# Fitting a nanobody to a ClpS core domain protein

How can a binder cover a surface where oily side chains sit beside acidic ones? Burying the former is generally favorable, while the latter need water or a polar partner. This site on the target, an adaptor protein ClpS core domain-containing protein from the Bacteroidota/Chlorobiota group, mixes both across its helices and loops.

Target sequence: MSTEEKLQPGQDAVVLKEQSLVLFNDHENSFDFVIDVLCAVCNHNEEQAEQCAWITHYKGKCQIMSGSYEQLREKADLILDVGLTVEIQ

Starting nanobody (VHH) sequence: QVQLVESGGGLVQPGGSLRLSCAASGFSVRIYDVGWFRQDPGKEREFVAALRPRRGGTAYADSVKGRFTISRDNAKNTLYLQMNNPKPEDTAVYYCARFPPRRKSLSPEDVDYWGQGTQVTVSS

All structures and outcomes here are model predictions, untested by experiment. Numbering is sequential along each chain and follows no antibody scheme. Mutations are always in the binder, whose binding loops are CDR1, CDR2 and CDR3. Each mutant is made from the best design so far and compared with it.

## Mutant 1

Q: Binder Ile31, in CDR1, rests against target Phe33, Asp36 and Val37. Is the I31W mutant predicted to bind worse than the starting design?

A: Yes, it is worse. The model cannot place it reliably on the target. Tryptophan is probably too bulky for the space that isoleucine fills.

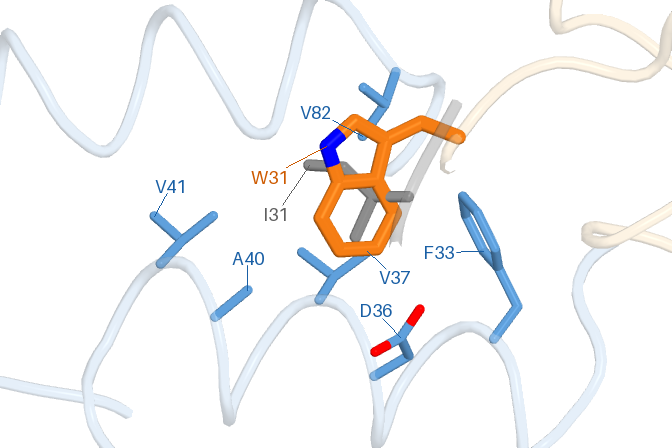
I31W near target Phe33, Asp36 and Val37, with the old side chain in gray, the new one in orange and target residues in blue. The close-ups each come from a single predicted structure, whose polar contacts are dashed; a bond that most other predictions lack is treated as absent in the text.

## Mutant 2

Q: Binder Pro53, in CDR2, lies against target Phe33. Is predicted binding enhanced by P53R?

A: No, it is diminished, and no dependable binding arrangement emerges. A long, charged arginine may be a poor substitute for a compact nonpolar contact with this ring.

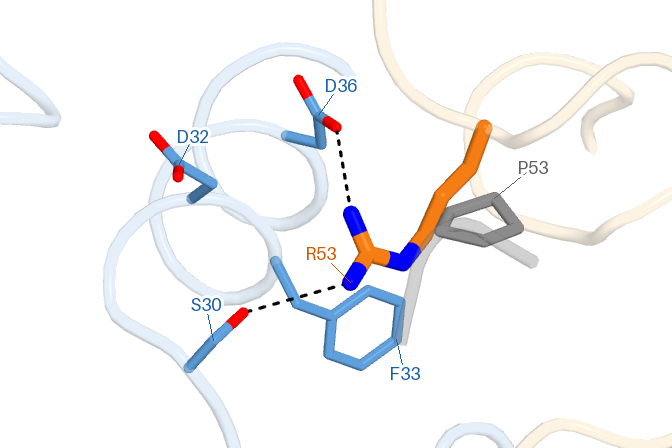
P53R beside target Ser30, Asp32, Phe33 and Asp36.

## Mutant 3

Q: Binder Tyr32, in CDR1, contacts target Val82. True or false: with Y32G, the binder is no longer expected to bind as well as the starting design.

A: True, it is expected to bind less well, and its placement is uncertain. Glycine offers no side chain to cover the valine and may also loosen the loop.

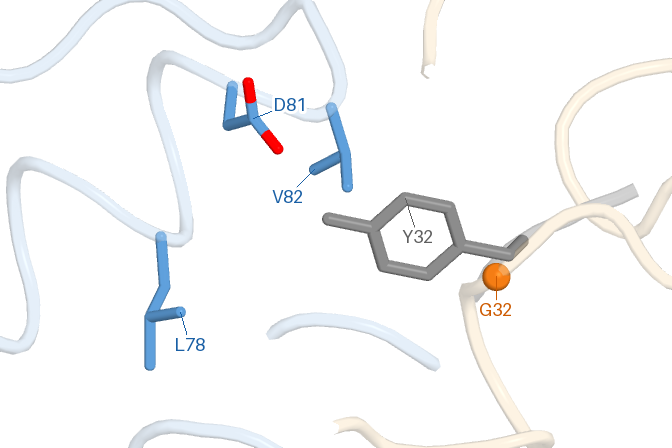
Y32G with target Leu78, Asp81 and Val82.

## Mutant 4

Q: Binder Ser28, in CDR1, only grazes target Ala40. How does S28W fare against the starting design?

A: It fares better in the prediction and is carried forward. Trp28 lies across target Ala40, Val41 and Leu78. Its broad ring likely buries a hydrophobic patch that serine is too small to cover.

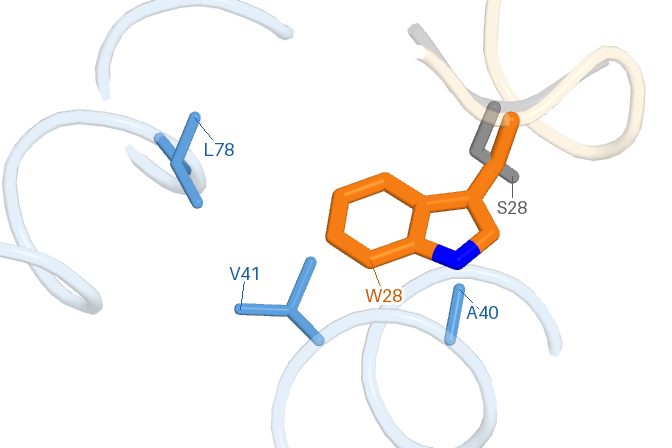
S28W with target Ala40, Val41 and Leu78.

## Mutant 5

Q: Binder Arg30 (CDR1) contacts target Cys39 and forms salt bridges with Asp36 and Glu46. Binder Arg54 (CDR2) hydrogen-bonds to target Asn29 and leans on Phe33, while Arg102 (CDR3) skims target Leu80 and Asp81. Is R30F/R54H/R102H harmful or helpful?

A: Very harmful, the model predicts, and it finds no convincing complex. Losing positive charge beside an acidic surface is a plausible cause, though no single mutation can be blamed.

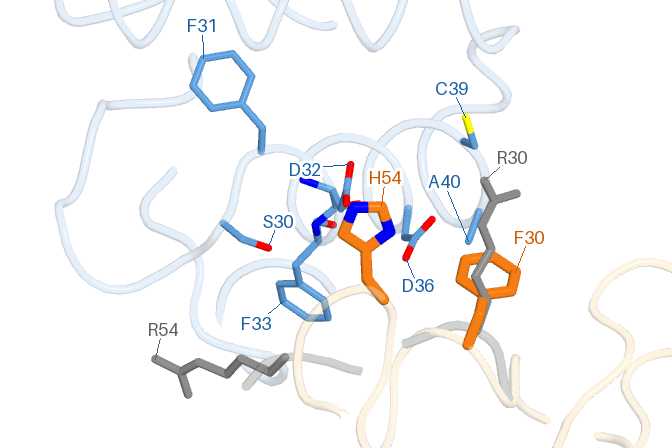
R54H and R30F laid onto the earlier design's pose, near target Phe33, Asp36 and Cys39.

## Mutant 6

Q: Binder Ile31 now touches target Phe33, Asp36, Val37 and Val82. Is the I31T mutant predicted to bind worse than the best design so far?

A: Yes, far worse, with no reliable placement. Threonine keeps isoleucine's branching but is smaller and polar. Taken with I31W, this suggests that both size and hydrophobicity matter here.

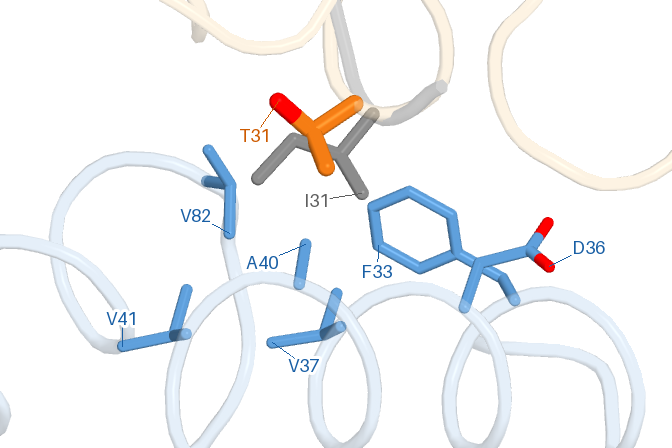
I31T laid onto the earlier design's pose, near target Phe33, Asp36, Val37 and Val82.

## Mutant 7

Q: In CDR1, Trp28 covers the patch around target Val41, Arg30 pairs with target Asp36 and Glu46, and Ile31 nestles by target Phe33 and Val37. Is predicted binding enhanced by W28L/R30N/I31K?

A: No, it is greatly diminished, and the model cannot settle on a complex. The mutations shrink a hydrophobic side chain, remove a salt-bridging charge and put lysine among mostly nonpolar neighbors. Any of these could contribute.

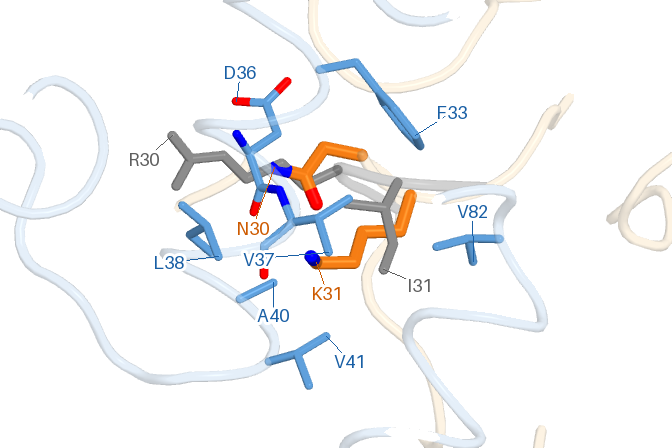
I31K and R30N laid onto the earlier design's pose, near target Phe33, Asp36 and Val37.

## Mutant 8

Q: Binder Arg52 (CDR2) has no lasting target contact, Pro53 meets target Phe33, and Arg102 brushes target Leu80 and Asp81. True or false: with R52L/P53V/R102Q, predicted binding falls below that of the best design so far.

A: False; it is now predicted to bind far better, and all three mutations are kept. Val53 maintains the contact with target Phe33, while Leu52 and Gln102 have no consistent partner on the target. Binder Arg30 gains contact with target Ala40, and the backbone of binder Arg54 hydrogen-bonds to target Ser30. CDR2 may be seated better, but the credit belongs to the set.

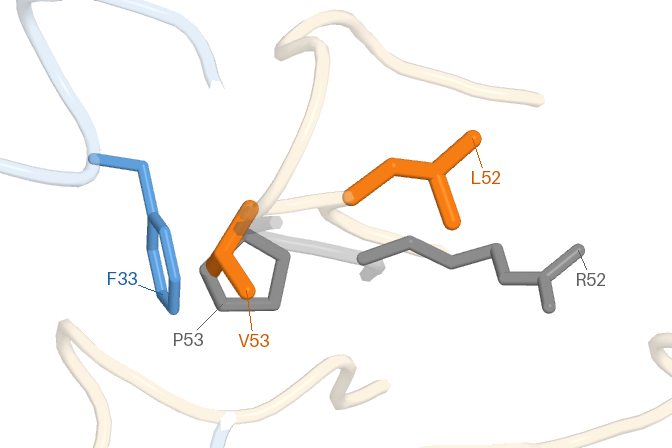
P53V and R52L with target Phe33.

## Mutant 9

Q: Binder Val29 (CDR1), Ser105 and Ser107 (both CDR3) make no sustained contact with the target. How does V29I/S105E/S107R fare against the best design so far?

A: It fares about equally in the prediction and is not kept. The new side chains also stay clear of the target, which may explain the tolerance. A hydrogen bond from binder Arg54 to the backbone of target Gly83 disappears without evident cost.

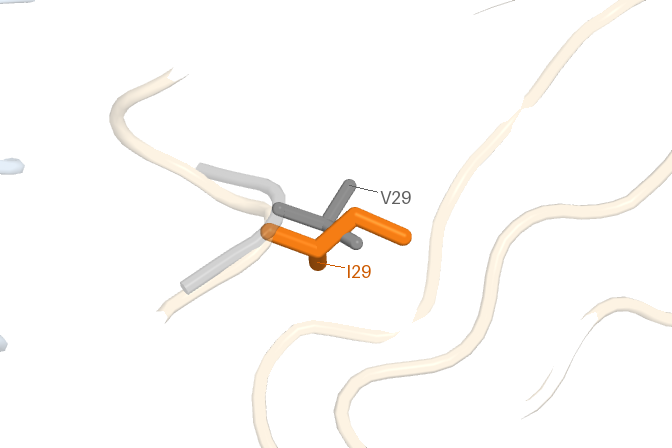
V29I, with no target residue close enough to draw.

## Mutant 10

Q: Binder Arg30 pairs with target Asp36 and Glu46. Binder Arg54 engages target Glu28, Asn29, Ser30, Phe33 and Gly83, and its CDR2 neighbor Arg55 grazes target Glu28 and Ser30. Is R30N/R54S/R55V harmful or helpful?

A: Very harmful, according to the prediction. The nanobody sits differently: Asn30 hydrogen-bonds to the backbone of target Val86, Ser54 meets target Tyr69, and Val55 brushes target Lys17 and Gln19. As a group, the arginines probably anchor the original orientation.

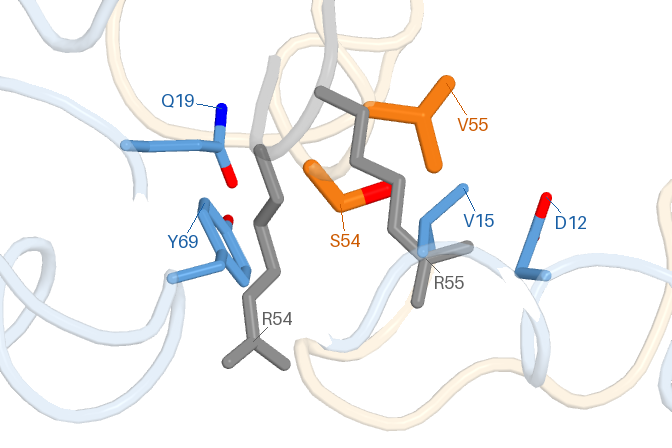
R54S and R55V near target Gln19 and Tyr69, with the old binder laid onto the new pose.

## Mutant 11

Q: Binder Trp28 covers target Ala40, Val41 and Leu78, binder Val53 touches target Phe33, and Gln102 has no regular target partner. Is the W28S/V53P/Q102R mutant predicted to bind worse than the best design so far?

A: Yes, far worse. Ser28 hardly reaches target Ala40, binder Arg30 loses that same alanine, and binder Arg54 loses its backbone bonds to target Ser30. Pro53 still meets target Phe33, and Arg102 forms a salt bridge with target Asp81, which apparently cannot compensate. Leu52, the only remaining change from the start, does not sustain the gains alone.

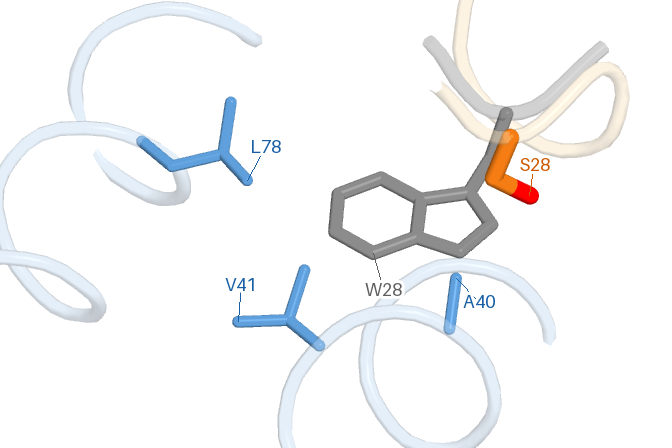
W28S with target Ala40, Val41 and Leu78.

## Mutant 12

Q: Binder Asp112, in CDR3, has no persistent contact with the target. Is predicted binding enhanced by D112A?

A: Yes, it is enhanced, and D112A is carried forward. Ala112 also stays off the target, but binder Gln102 gains a hydrogen bond to the backbone of target Asp81. The effect seems indirect: removing the carboxylate may reshape CDR3 or ease repulsion from the acidic target.

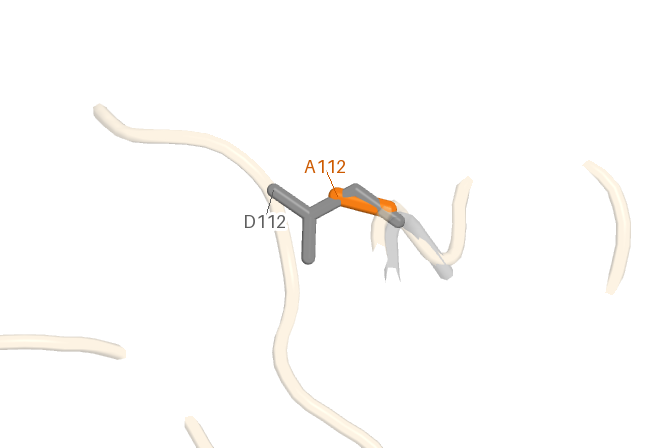
D112A, with no target residue near enough to show.

## Mutant 13

Q: Binder Trp28 spans target Ala40, Val41 and Leu78, while Leu52 (CDR2) and Pro108 (CDR3) lack stable target contacts. True or false: with W28S/L52I/P108A, the binder is no longer expected to bind as well as the best design so far.

A: True, it is expected to bind less well. Ser28 only skims target Ala40, and binder Arg30 loses its contact there. Ile52 and Ala108 remain off the interface, so losing tryptophan is the likeliest cause, though it is not isolated here.

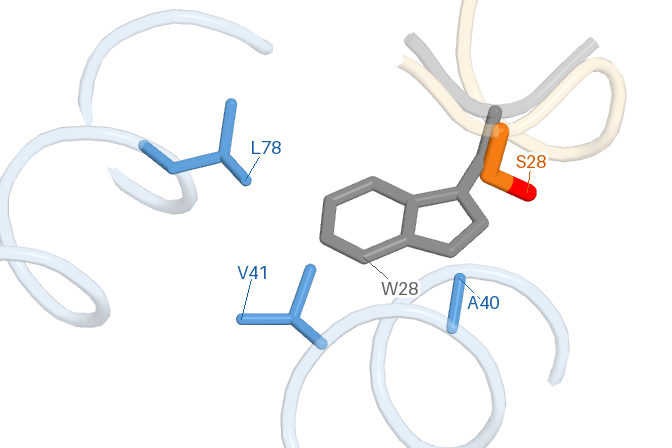
W28S beside target Ala40, Val41 and Leu78.

## Mutant 14

Q: Binder Trp28 covers its hydrophobic patch, Gln102 bonds to the backbone of target Asp81 and touches target Gly83, and Lys104 (CDR3) has no lasting target contact. How does W28S/Q102R/K104D fare against the best design so far?

A: It fares far worse in the prediction. Ser28 just grazes target Ala40, binder Arg30 loses that contact, and neither Arg102 nor Asp104 holds the target. Binder Arg54 gains a hydrogen bond to the backbone of target Val82, but the lost contacts, perhaps with the added acid, seem to outweigh it.

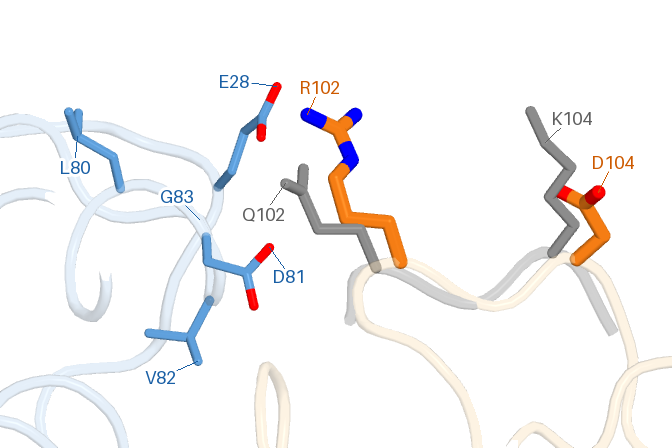
Q102R and K104D with target Glu28, Asp81 and Gly83.

## Mutant 15

Q: Binder Tyr32 contacts target Val82, Val53 contacts target Phe33, and Gln102 reaches target Asp81 and Gly83. Is Y32V/V53I/Q102N harmful or helpful?

A: Very harmful, the model suggests, with no trustworthy placement. Valine may cover too little, isoleucine may crowd its neighbor, or asparagine may fall short of the hydrogen bond. This mutant cannot separate those possibilities.

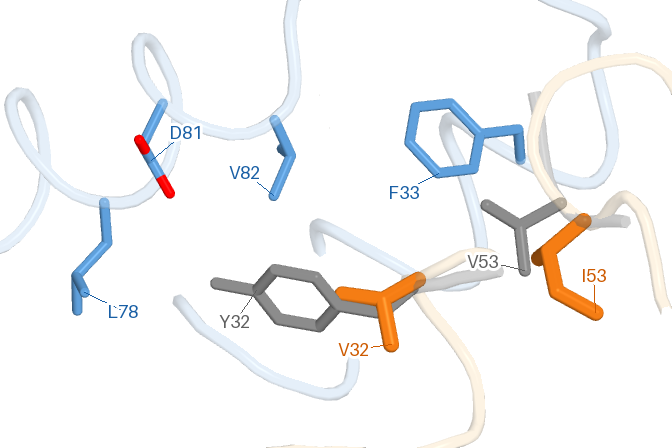
V53I and Y32V with target Phe33, Leu78, Asp81 and Val82.

## Mutant 16

Q: Binder Trp28 rests on target Ala40, Val41 and Leu78. Is the W28D mutant predicted to bind worse than the best design so far?

A: Yes, far worse. Asp28 scarcely meets target Ala40, and binder Arg30 loses its salt bridges to target Asp36 and Glu46. Aspartate likely leaves the patch uncovered, and its charge may disturb the neighboring ion pairs.

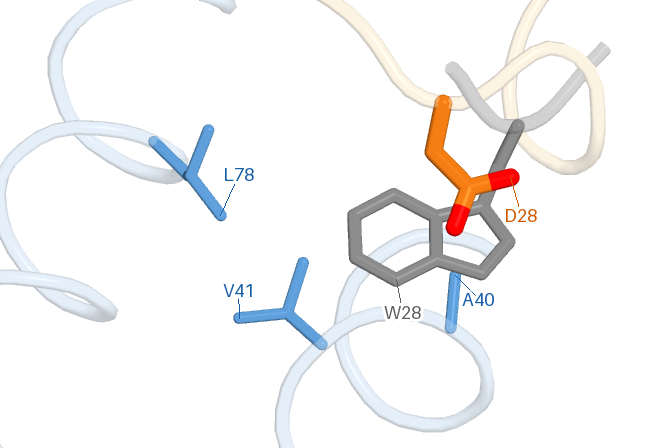
W28D with target Ala40, Val41 and Leu78.

## Mutant 17

Q: In the best design so far, binder Ile31 sits against target Asp36 and Val37. Is predicted binding enhanced by I31F?

A: No, it is greatly diminished. Phe31 touches target Phe33, Asp36, Val37, Ala40 and Val82, and new hydrogen bonds reach target Asp81 and the backbones of His27 and Val82. However, binder Trp28 loses target Ala40, Val41 and Leu78. The larger side chain seems to displace the tryptophan, a cost that the added contacts do not repay.

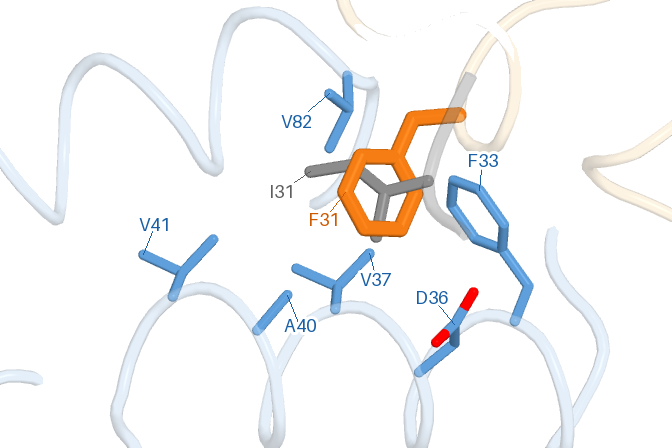
I31F among target Phe33, Asp36, Val37, Ala40 and Val82.

## What this target wants from a binder

The best design overall is mutant 12, which carries S28W/R52L/P53V/R102Q/D112A and is predicted to bind far better than the starting nanobody.

Final sequence: QVQLVESGGGLVQPGGSLRLSCAASGFWVRIYDVGWFRQDPGKEREFVAALLVRRGGTAYADSVKGRFTISRDNAKNTLYLQMNNPKPEDTAVYYCARFPPQRKSLSPEDVAYWGQGTQVTVSS

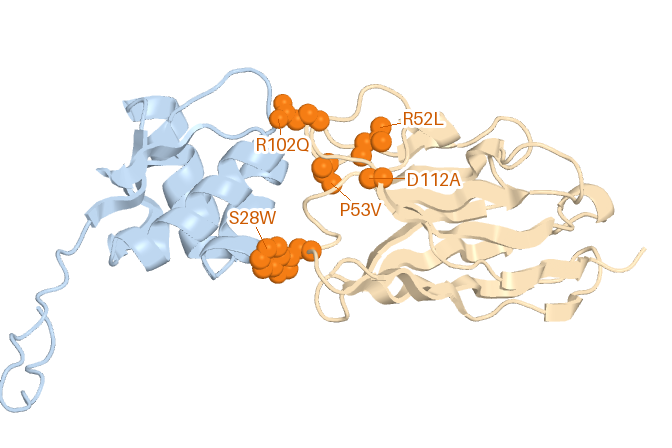
The whole final complex, with the target in pale blue, the binder in pale orange and side chains that differ from the start as orange spheres.

In CDR1, the predictions favor hydrophobic side chains matched to the available space: a broad Trp28 over target Ala40, Val41 and Leu78, a medium-sized Ile31 against target Asp36 and Val37, and Tyr32 on target Val82. They also favor positive partners for the nearby acids. Binder Arg30 pairs with target Asp36 and Glu46, and framework Arg72, never varied, also pairs with Asp36.

In CDR2, the favored arrangement puts a compact Val53 and Arg54 on target Phe33, with binder Arg54 and Arg55 hydrogen-bonding to the target loop from Glu28 to Ser30. In CDR3, Pro101 and a neutral, polar Gln102 meet target Asp81, and alanine is preferred to aspartate at position 112. Support for Leu52, Val53, Gln102 and the loop arginines comes from combined mutations, so their individual contributions are uncertain.

The predictions disfavor small or acidic residues at binder position 28, aromatic or polar ones at 31, glycine at 32, arginine at 53, and replacing the arginines at 30 and 54 together. They favor added contacts only when the existing anchors stay in place.